The target is FliW, a bacterial flagellar assembly factor, with this sequence: MIKVKTTRFGEIDIDEKDVITLPAGIIGFPELKQYVLLDHDQDSPFKWLQALEDGAIAFVLINPLLFKPDYLVEVNEGEVGDLEIENEEDAVVSVIITMPSDPQKMTANLKAPVIFNLKNHKGRQIILNSSEYTTRHNIMEEMRKYTAQPKTGELDATIEQAKEETQEKKTSVGKSKVEKKG

Its binding site combines loops, strands and helices, and offers both nonpolar and charged side chains. The starting design is a helical minibinder of 92 residues that meets the site mainly through its third helix: GIKEIFKNFLEKTIKELDDVIEEIKREREEAKGDKKKYKKFKKLEKKAKKLKKKFKKHLKNIGKYSPDEAEFLLGESALNFGVVLVLLKIIQ

The two are predicted to dock like this:
């Protein structure tokens, strides 16, 4: 077990097998390369990507398919080759969100997803070439697009599948429980 | 402050969740002849009730949250509520 002192969660105990390495770090924080995914509530759509090397730094992640079912990550080998992904099913795609005080202004960075390899616990933030995605994509506006359009069964199935995949992959990657020491 | 905003959100959405849960119950009963649709509404009903329980717990504990915790939980709660509404619309 590794003890990490964090600003947001206090002191937490991390199983060494749950450590995720991002060799290139996160944009703005290239020096922070070791992380853990934290989730104190198994029903939460959010996960924290907590830096181990700086307890003050953590990012909020979400599966983008929960609010944008047509989100697509197209990458070449040079962009993700160091992740050594052999099968598409071993990759987890997440996006960093910004949570301001007004939840109607919550945004997701769809331009720069964070991709994880479940087998080797490596991750990488990449920048997509598509002009369709921005770094400040409004989450609530995306959700409203689906509540306003005529219904098809395909969209419902896609959202349910994304939620099941997020839950299943979270379990497969291994998750340290957050314990507050007061 | 942010805790007052979160409190107001919780109080409003707990009431809205009551209406949403009743709508889901009606849709589930109307879908008895459609096995897939009935199961989807049943799952959504359970999710909405669980979310309401979680919101009531937040409301009880709001005095103990820091401003940063309240801000995060407000965003999380708003997203979860939105997901319930999207799923309801899609299944209908």
């Amino acid at each position: 077990m590794i003890k990490v002192k964090t600003t947001r969660f206090g002191e937490i105990d991390i199983d060494e097998k749950d450590v995720i390495t991002l060799p290139a770090g996160i944009i703005g924080f290239p020096e922070l390369k070791q992380y853990v995914l934290l989730d104190h509530d198994q029903d939460s759509p959010f996960k924290w990507l907590q830096a181990l090397e700086d307890g003050a730094i953590a990012f909020v992640l979400i599966n983008p398919l929960l609010f944008k079912p047509d989100y697509l990550v197209e990458v070449n080998e040079g962009e993700v080759g160091d992740l050594e992904i052999e099968n598409e099913e071993d990759a987890v795609v997440s996006v960093i969100i910004t949570m301001p005080s007004d939840p109607q202004k919550m945004t997701a960075n769809l331009k720069a997803p964070v991709i994880f390899n479940l087998k080797n616990h490596k991750g990488r933030q990449i920048i997509l070439n598509s002009s369709e995605y921005t770094t400040r994509h409004n989450i609530m506006e995306e959700m409203r697009k689906y509540t306003a359009q005529p219904k098809t069964g395909e969209l419902d199935a896609t959202i349910e599948q994304a939620k099941e995949e997020t839950q299943e992959k979270k379990t497969s990657v291994g998750k340290s429980k957050v314990e507050k020491k007061g | 402050g942010i805790k007052e905003i979160f409190k107001n959100f919780l109080e409003k959405t707990i009431k809205e969740l009551d209406d949403v849960i009743e709508e889901i119950k009606r849709e589930r009963e109307e879908a008895k002849g459609d096995k897939k649709k009935y199961k989807k509404f049943k799952k959504l009903e359970k999710k909405a009730k669980k979310l309401k329980k979680k919101f009531k717990k937040h409301l009880k504990n709001i005095g103990k949250y820091s401003p940063d915790e309240a801000e995060f939980l407000l965003g999380e709660s708003a997203l979860n509520f939105g997901v319930v509404l999207v799923l309801l619309k899609i299944i209908q």

All structures and binding outcomes here are computed, and none has been tested by experiment. Each mutant is compared with the parent sequence, meaning the best design so far.

Q: In binder helix 3, I90 grazes target I159, and I91 makes no lasting contact. How does the mutant with I90L and I91L fare against the parent sequence?

A: It is predicted to fare about equally, so neither substitution is kept. L90 rests against target Y146 and I159, while L91 stays out of contact. Exchanging such similar side chains apparently changes little.

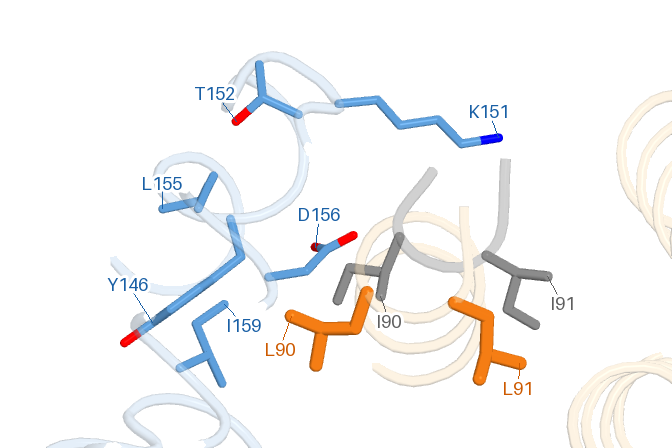
I90L and I91L near target Y146 and I159, with old side chains gray, new ones orange and target residues blue. In every panel, a dashed line is a polar contact in that particular model; some don't hold up in repeat predictions, and the text doesn't count them.

Q: E76, in binder helix 3, hydrogen-bonds to target S44 and lies against F46. Which binds more tightly, the E76F mutant or the parent sequence?

A: The parent sequence does, by prediction, and it stays. The mutant cannot be placed reliably, so its contacts are unknown. Losing the hydrogen bond is a plausible cost.

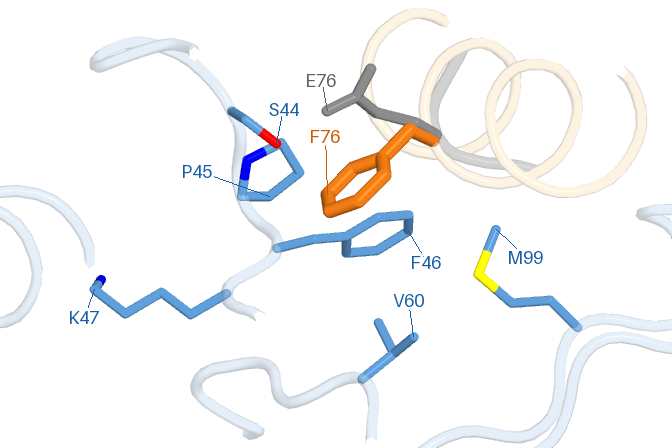
E76F, laid onto the earlier design's pose, near target S44, P45 and F46.

Q: Binder K50, in helix 2, forms a salt bridge with target D43, and binder D68, in helix 3, brushes target R8. Would the mutant with K50R and D68Y bind less well than the parent sequence?

A: No, it is expected to bind about as well, and is set aside. R50 keeps the salt bridge, Y68 finds no steady partner, and binder N80 gains a hydrogen bond to the target D43 backbone. Arginine probably just does the lysine's job.

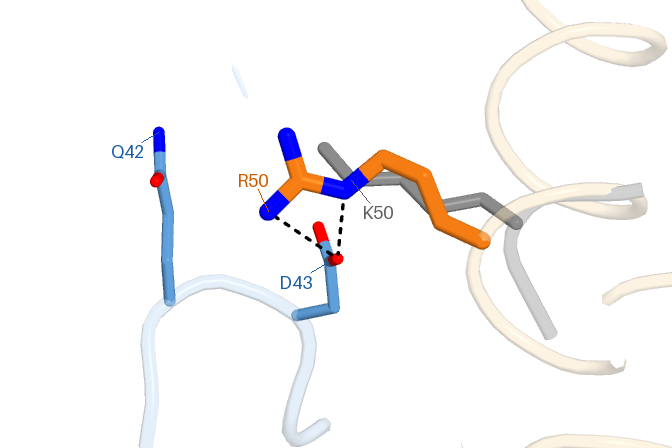
K50R beside target Q42 and D43.

Q: Binder D68 only skims target R8, while L79, also in helix 3, touches target P45, F46, I62 and M143. Do D68W and L79V together leave binding better or worse?

A: Better, as modelled, and this mutant becomes the parent sequence. W68 lies against target R8, F9 and W48. V79 keeps target P45 and F46 but trades I62 and M143 for M106. The broad tryptophan ring may cover surface that aspartate could not, though either substitution could be responsible.

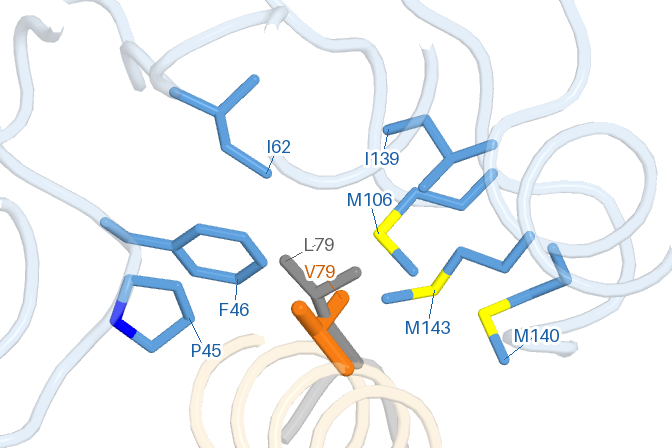
L79V among target P45, F46, I62, M106 and M143.

Q: V83, in binder helix 3, now touches target K163. Is V83L likely to make the binder stickier?

A: Yes, it is predicted to be stickier, and V83L is carried forward. L83 meets target L66 and M143. The longer side chain seems to reach nonpolar partners that suit it better than lysine does.

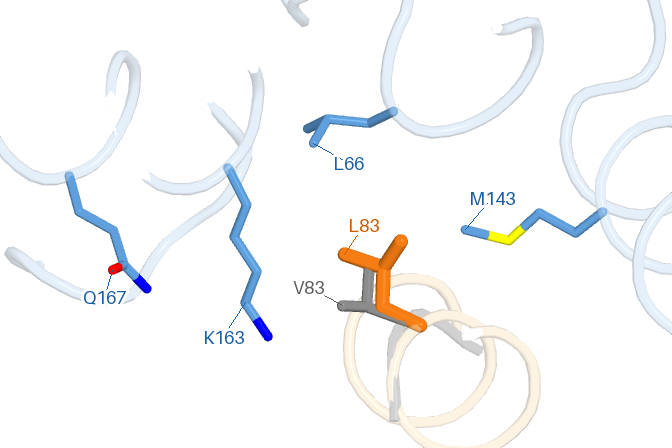
V83L near target L66, M143 and K163.

Q: G82, in binder helix 3, scarcely reaches target M143. How does the G82M mutant fare?

A: It fares far better in the prediction and becomes the parent sequence. M82 settles against M140, M143 and R144 on a target helix. Flexible methionine probably fills space that glycine left empty, and may also steady the binder's helix.

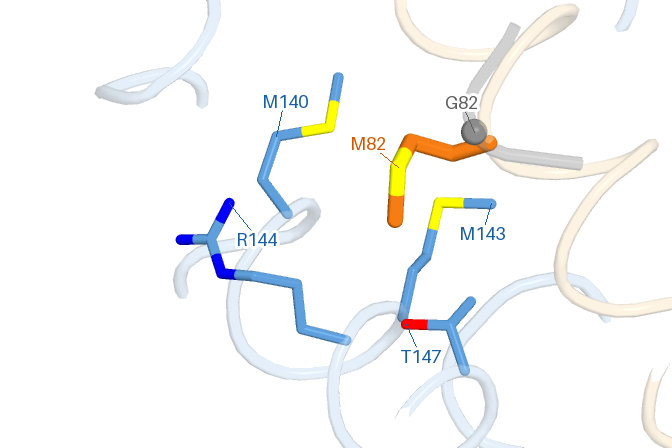
G82M beside target M140, M143 and R144.

Q: N80, in binder helix 3, rests on target P45. Which binds more tightly, the N80Y mutant or the parent sequence?

A: The parent sequence is predicted to, so N80 stays. Y80 touches target D43, S44 and P45 and hydrogen-bonds to the D43 backbone, while binder E76 stops packing against target S44. The ring may disturb this neighbor, outweighing its own added contacts.

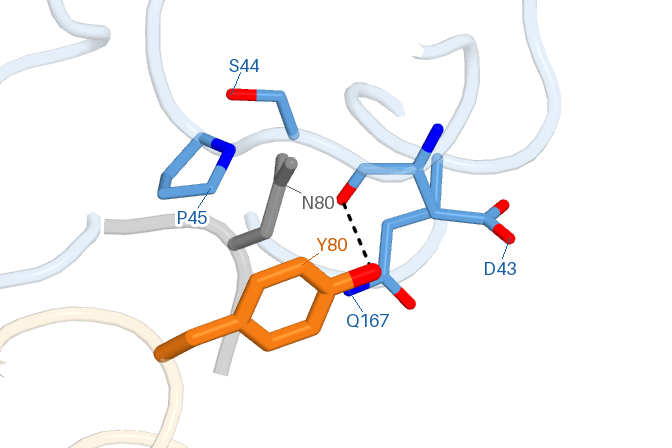
N80Y beside target D43, S44 and P45.

Q: Binder W68 currently touches target R8 and W48, and binder L83 touches target M143. Would the mutant with W68D and L83M bind less well?

A: Yes, far less well by computation, and it is dropped. D68 holds no steady contact, M83 lies against target K163 instead of M143, and binder E71 loses its hydrogen bonds to target S101. Lost nonpolar packing is a likely cause, but the blame cannot be divided between the substitutions.

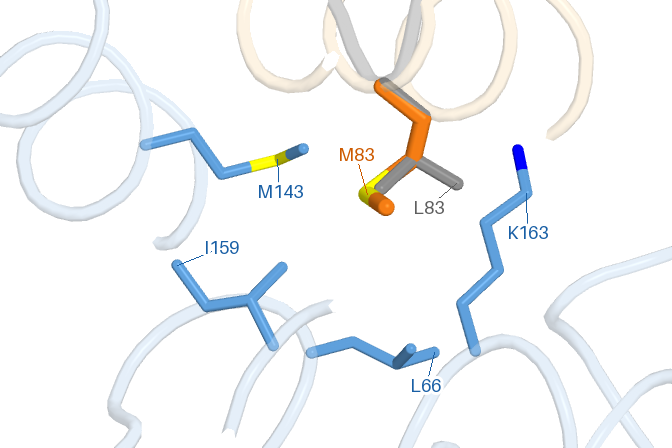
L83M near target L66, M143 and K163, with the old binder laid onto the new pose.

Q: F72, in binder helix 3, sits among target H40, F46, W48, V60 and M99. Does F72L leave binding better or worse?

A: Far worse, as modelled, so F72 stays. L72 keeps the other partners but no longer reaches target V60. This largely aromatic pocket appears to need the depth and flat face of a ring.

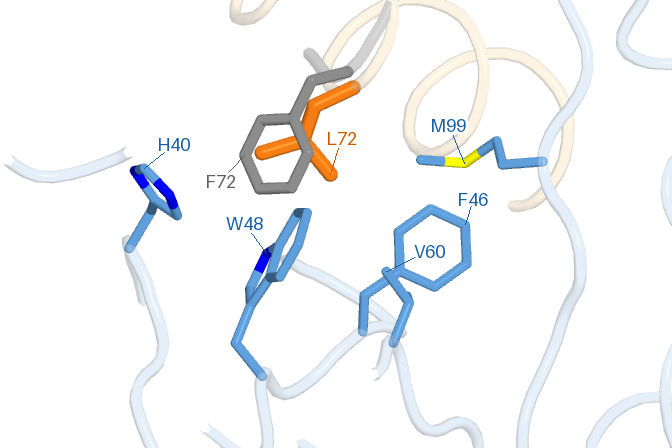
F72L among target H40, F46, W48, V60 and M99.

Q: A78, in binder helix 3, lies against target P103. Is A78F likely to make the binder stickier?

A: No, it is expected to be less sticky, and is not kept. F78 adds target Q104 and M140, but binder M82 loses target R144. The ring may compete for room that methionine already uses.

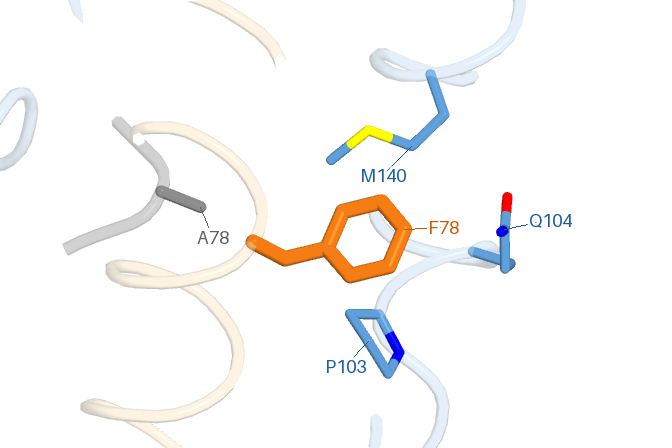
A78F near target P103, Q104 and M140.

Q: Binder W68 contacts target R8 and W48, and K89, late in binder helix 3, contacts target T147. How does the mutant with W68D and K89R fare?

A: About equally in the prediction, so the parent sequence stands. D68 loses the tryptophan's contacts. R89 keeps target T147, reaches K151 and hydrogen-bonds to the Q149 backbone, while the binder backbone at 89 and 90 bonds to target K151. Gains here may offset losses at position 68.

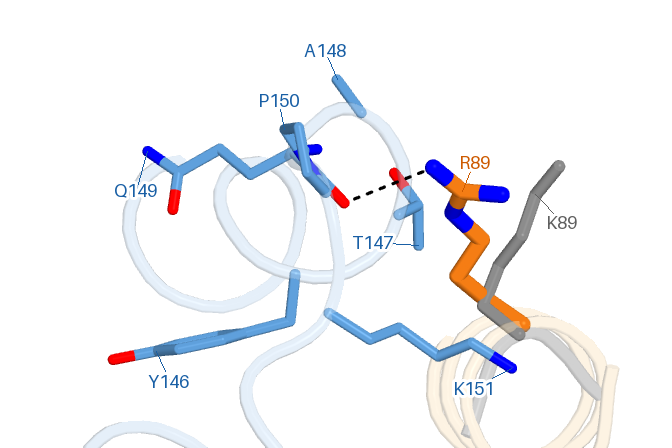
K89R near target T147, Q149 and K151, with the old binder laid onto the new pose.

Q: Binder E76 now hydrogen-bonds to target H40 and S44 and leans on F46. Which binds more tightly, the E76R mutant or the parent sequence?

A: The parent sequence, by a wide predicted margin, and it is retained. No trustworthy placement emerges for the mutant. Longer and oppositely charged, arginine presumably cannot replace glutamate as a hydrogen-bond acceptor.

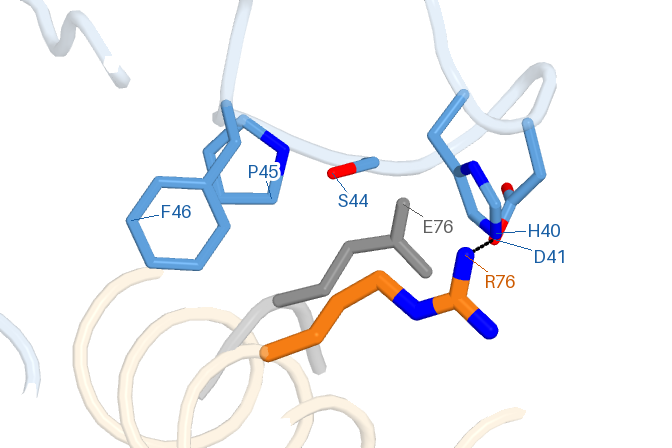
E76R near target H40, S44 and F46.

Q: Neither the binder's F9, in helix 1, nor its L87, in helix 3, has a steady target contact at this stage. Would the mutant with F9Y and L87E bind less well?

A: No, it is predicted to bind better, and both substitutions are carried forward. Y9 remains out of contact. E87 forms a salt bridge with target K163, though it also approaches the like-charged E160, and binder E71 loses its hydrogen bonds to target S101. The bridge may explain the gain, but an indirect effect of Y9 cannot be excluded.

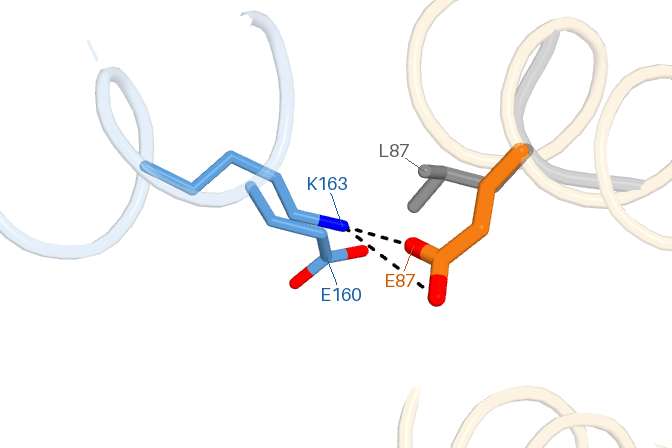
L87E near target E160 and K163, with the old binder laid onto the new pose.

Q: G75, in binder helix 3, lightly touches target F46, M99 and M106. Does G75R leave binding better or worse?

A: Far worse, by computation, so glycine stays. R75 presses on those residues and target S101, and hydrogen-bonds to the target backbone at M99 and P100. Meanwhile binder F72 loses target V60, and binder I2 loses target S101. Arginine probably wedges apart surfaces that otherwise fit closely.

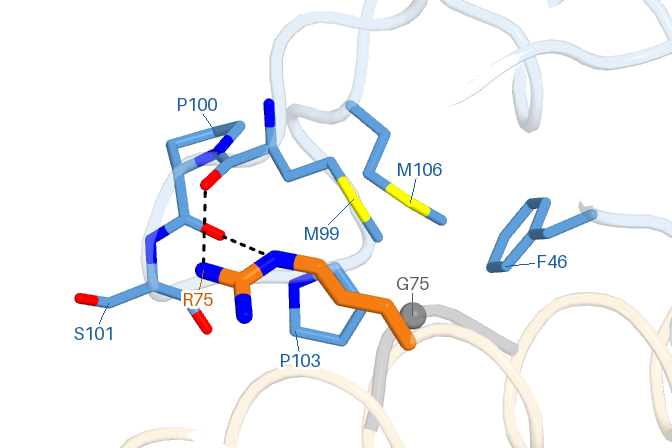
G75R among target F46, M99, P100, S101 and M106.

Q: Binder W68 lies against target R8, F9 and W48, and binder V79 against target P45, F46 and M106. Are W68D and V79L, which restore the starting residues, likely to make the binder stickier?

A: No, the mutant is modelled as less sticky and is not kept. D68 merely grazes target R8, and L79 exchanges target M106 for M143. This agrees with the earlier gain from the opposite pair, again without separating their contributions.

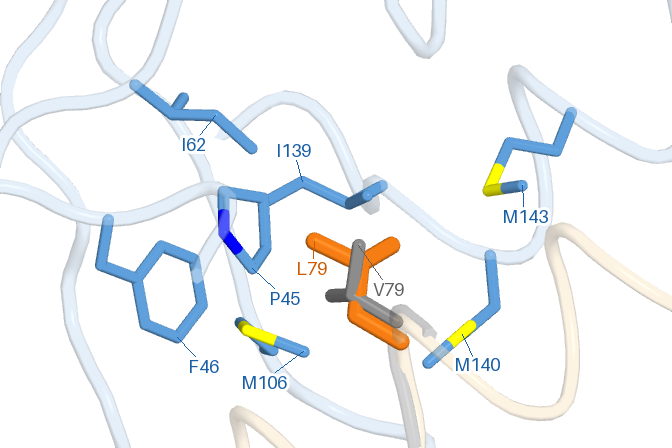
V79L among target P45, F46, M106 and M143.

The best design overall carries F9Y, D68W, L79V, G82M, V83L and L87E. It is predicted to bind far better than the start, and its interface is modelled with confidence. Its sequence is: GIKEIFKNYLEKTIKELDDVIEEIKREREEAKGDKKKYKKFKKLEKKAKKLKKKFKKHLKNIGKYSPWEAEFLLGESAVNFMLVLVELKIIQ

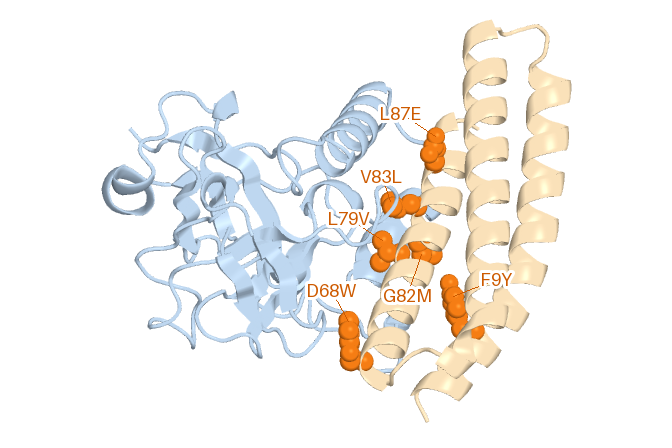
The whole final complex, with the target pale blue, the binder pale orange and side chains that differ from the start as orange spheres.

Against FliW, the predictions favor a binder whose third helix carries the interface. They favor an aromatic ring at binder position 72, reaching target V60, and methionine at 82 with leucine at 83 for the nonpolar surface around target M143. At binder position 76 they favor glutamate, which can accept hydrogen bonds from target H40 and S44. Binder W68 with V79, and E87 with Y9, are supported only as pairs. Helix 2 adds salt bridges from lysines to target D41, D43 and D156.

The predictions disfavor shrinking binder F72 to leucine, replacing E76 with phenylalanine or arginine, and adding bulk at G75, A78 or N80. Those larger side chains gain contacts while a neighbor loses one, so extra size appears to pay only where there is room for it.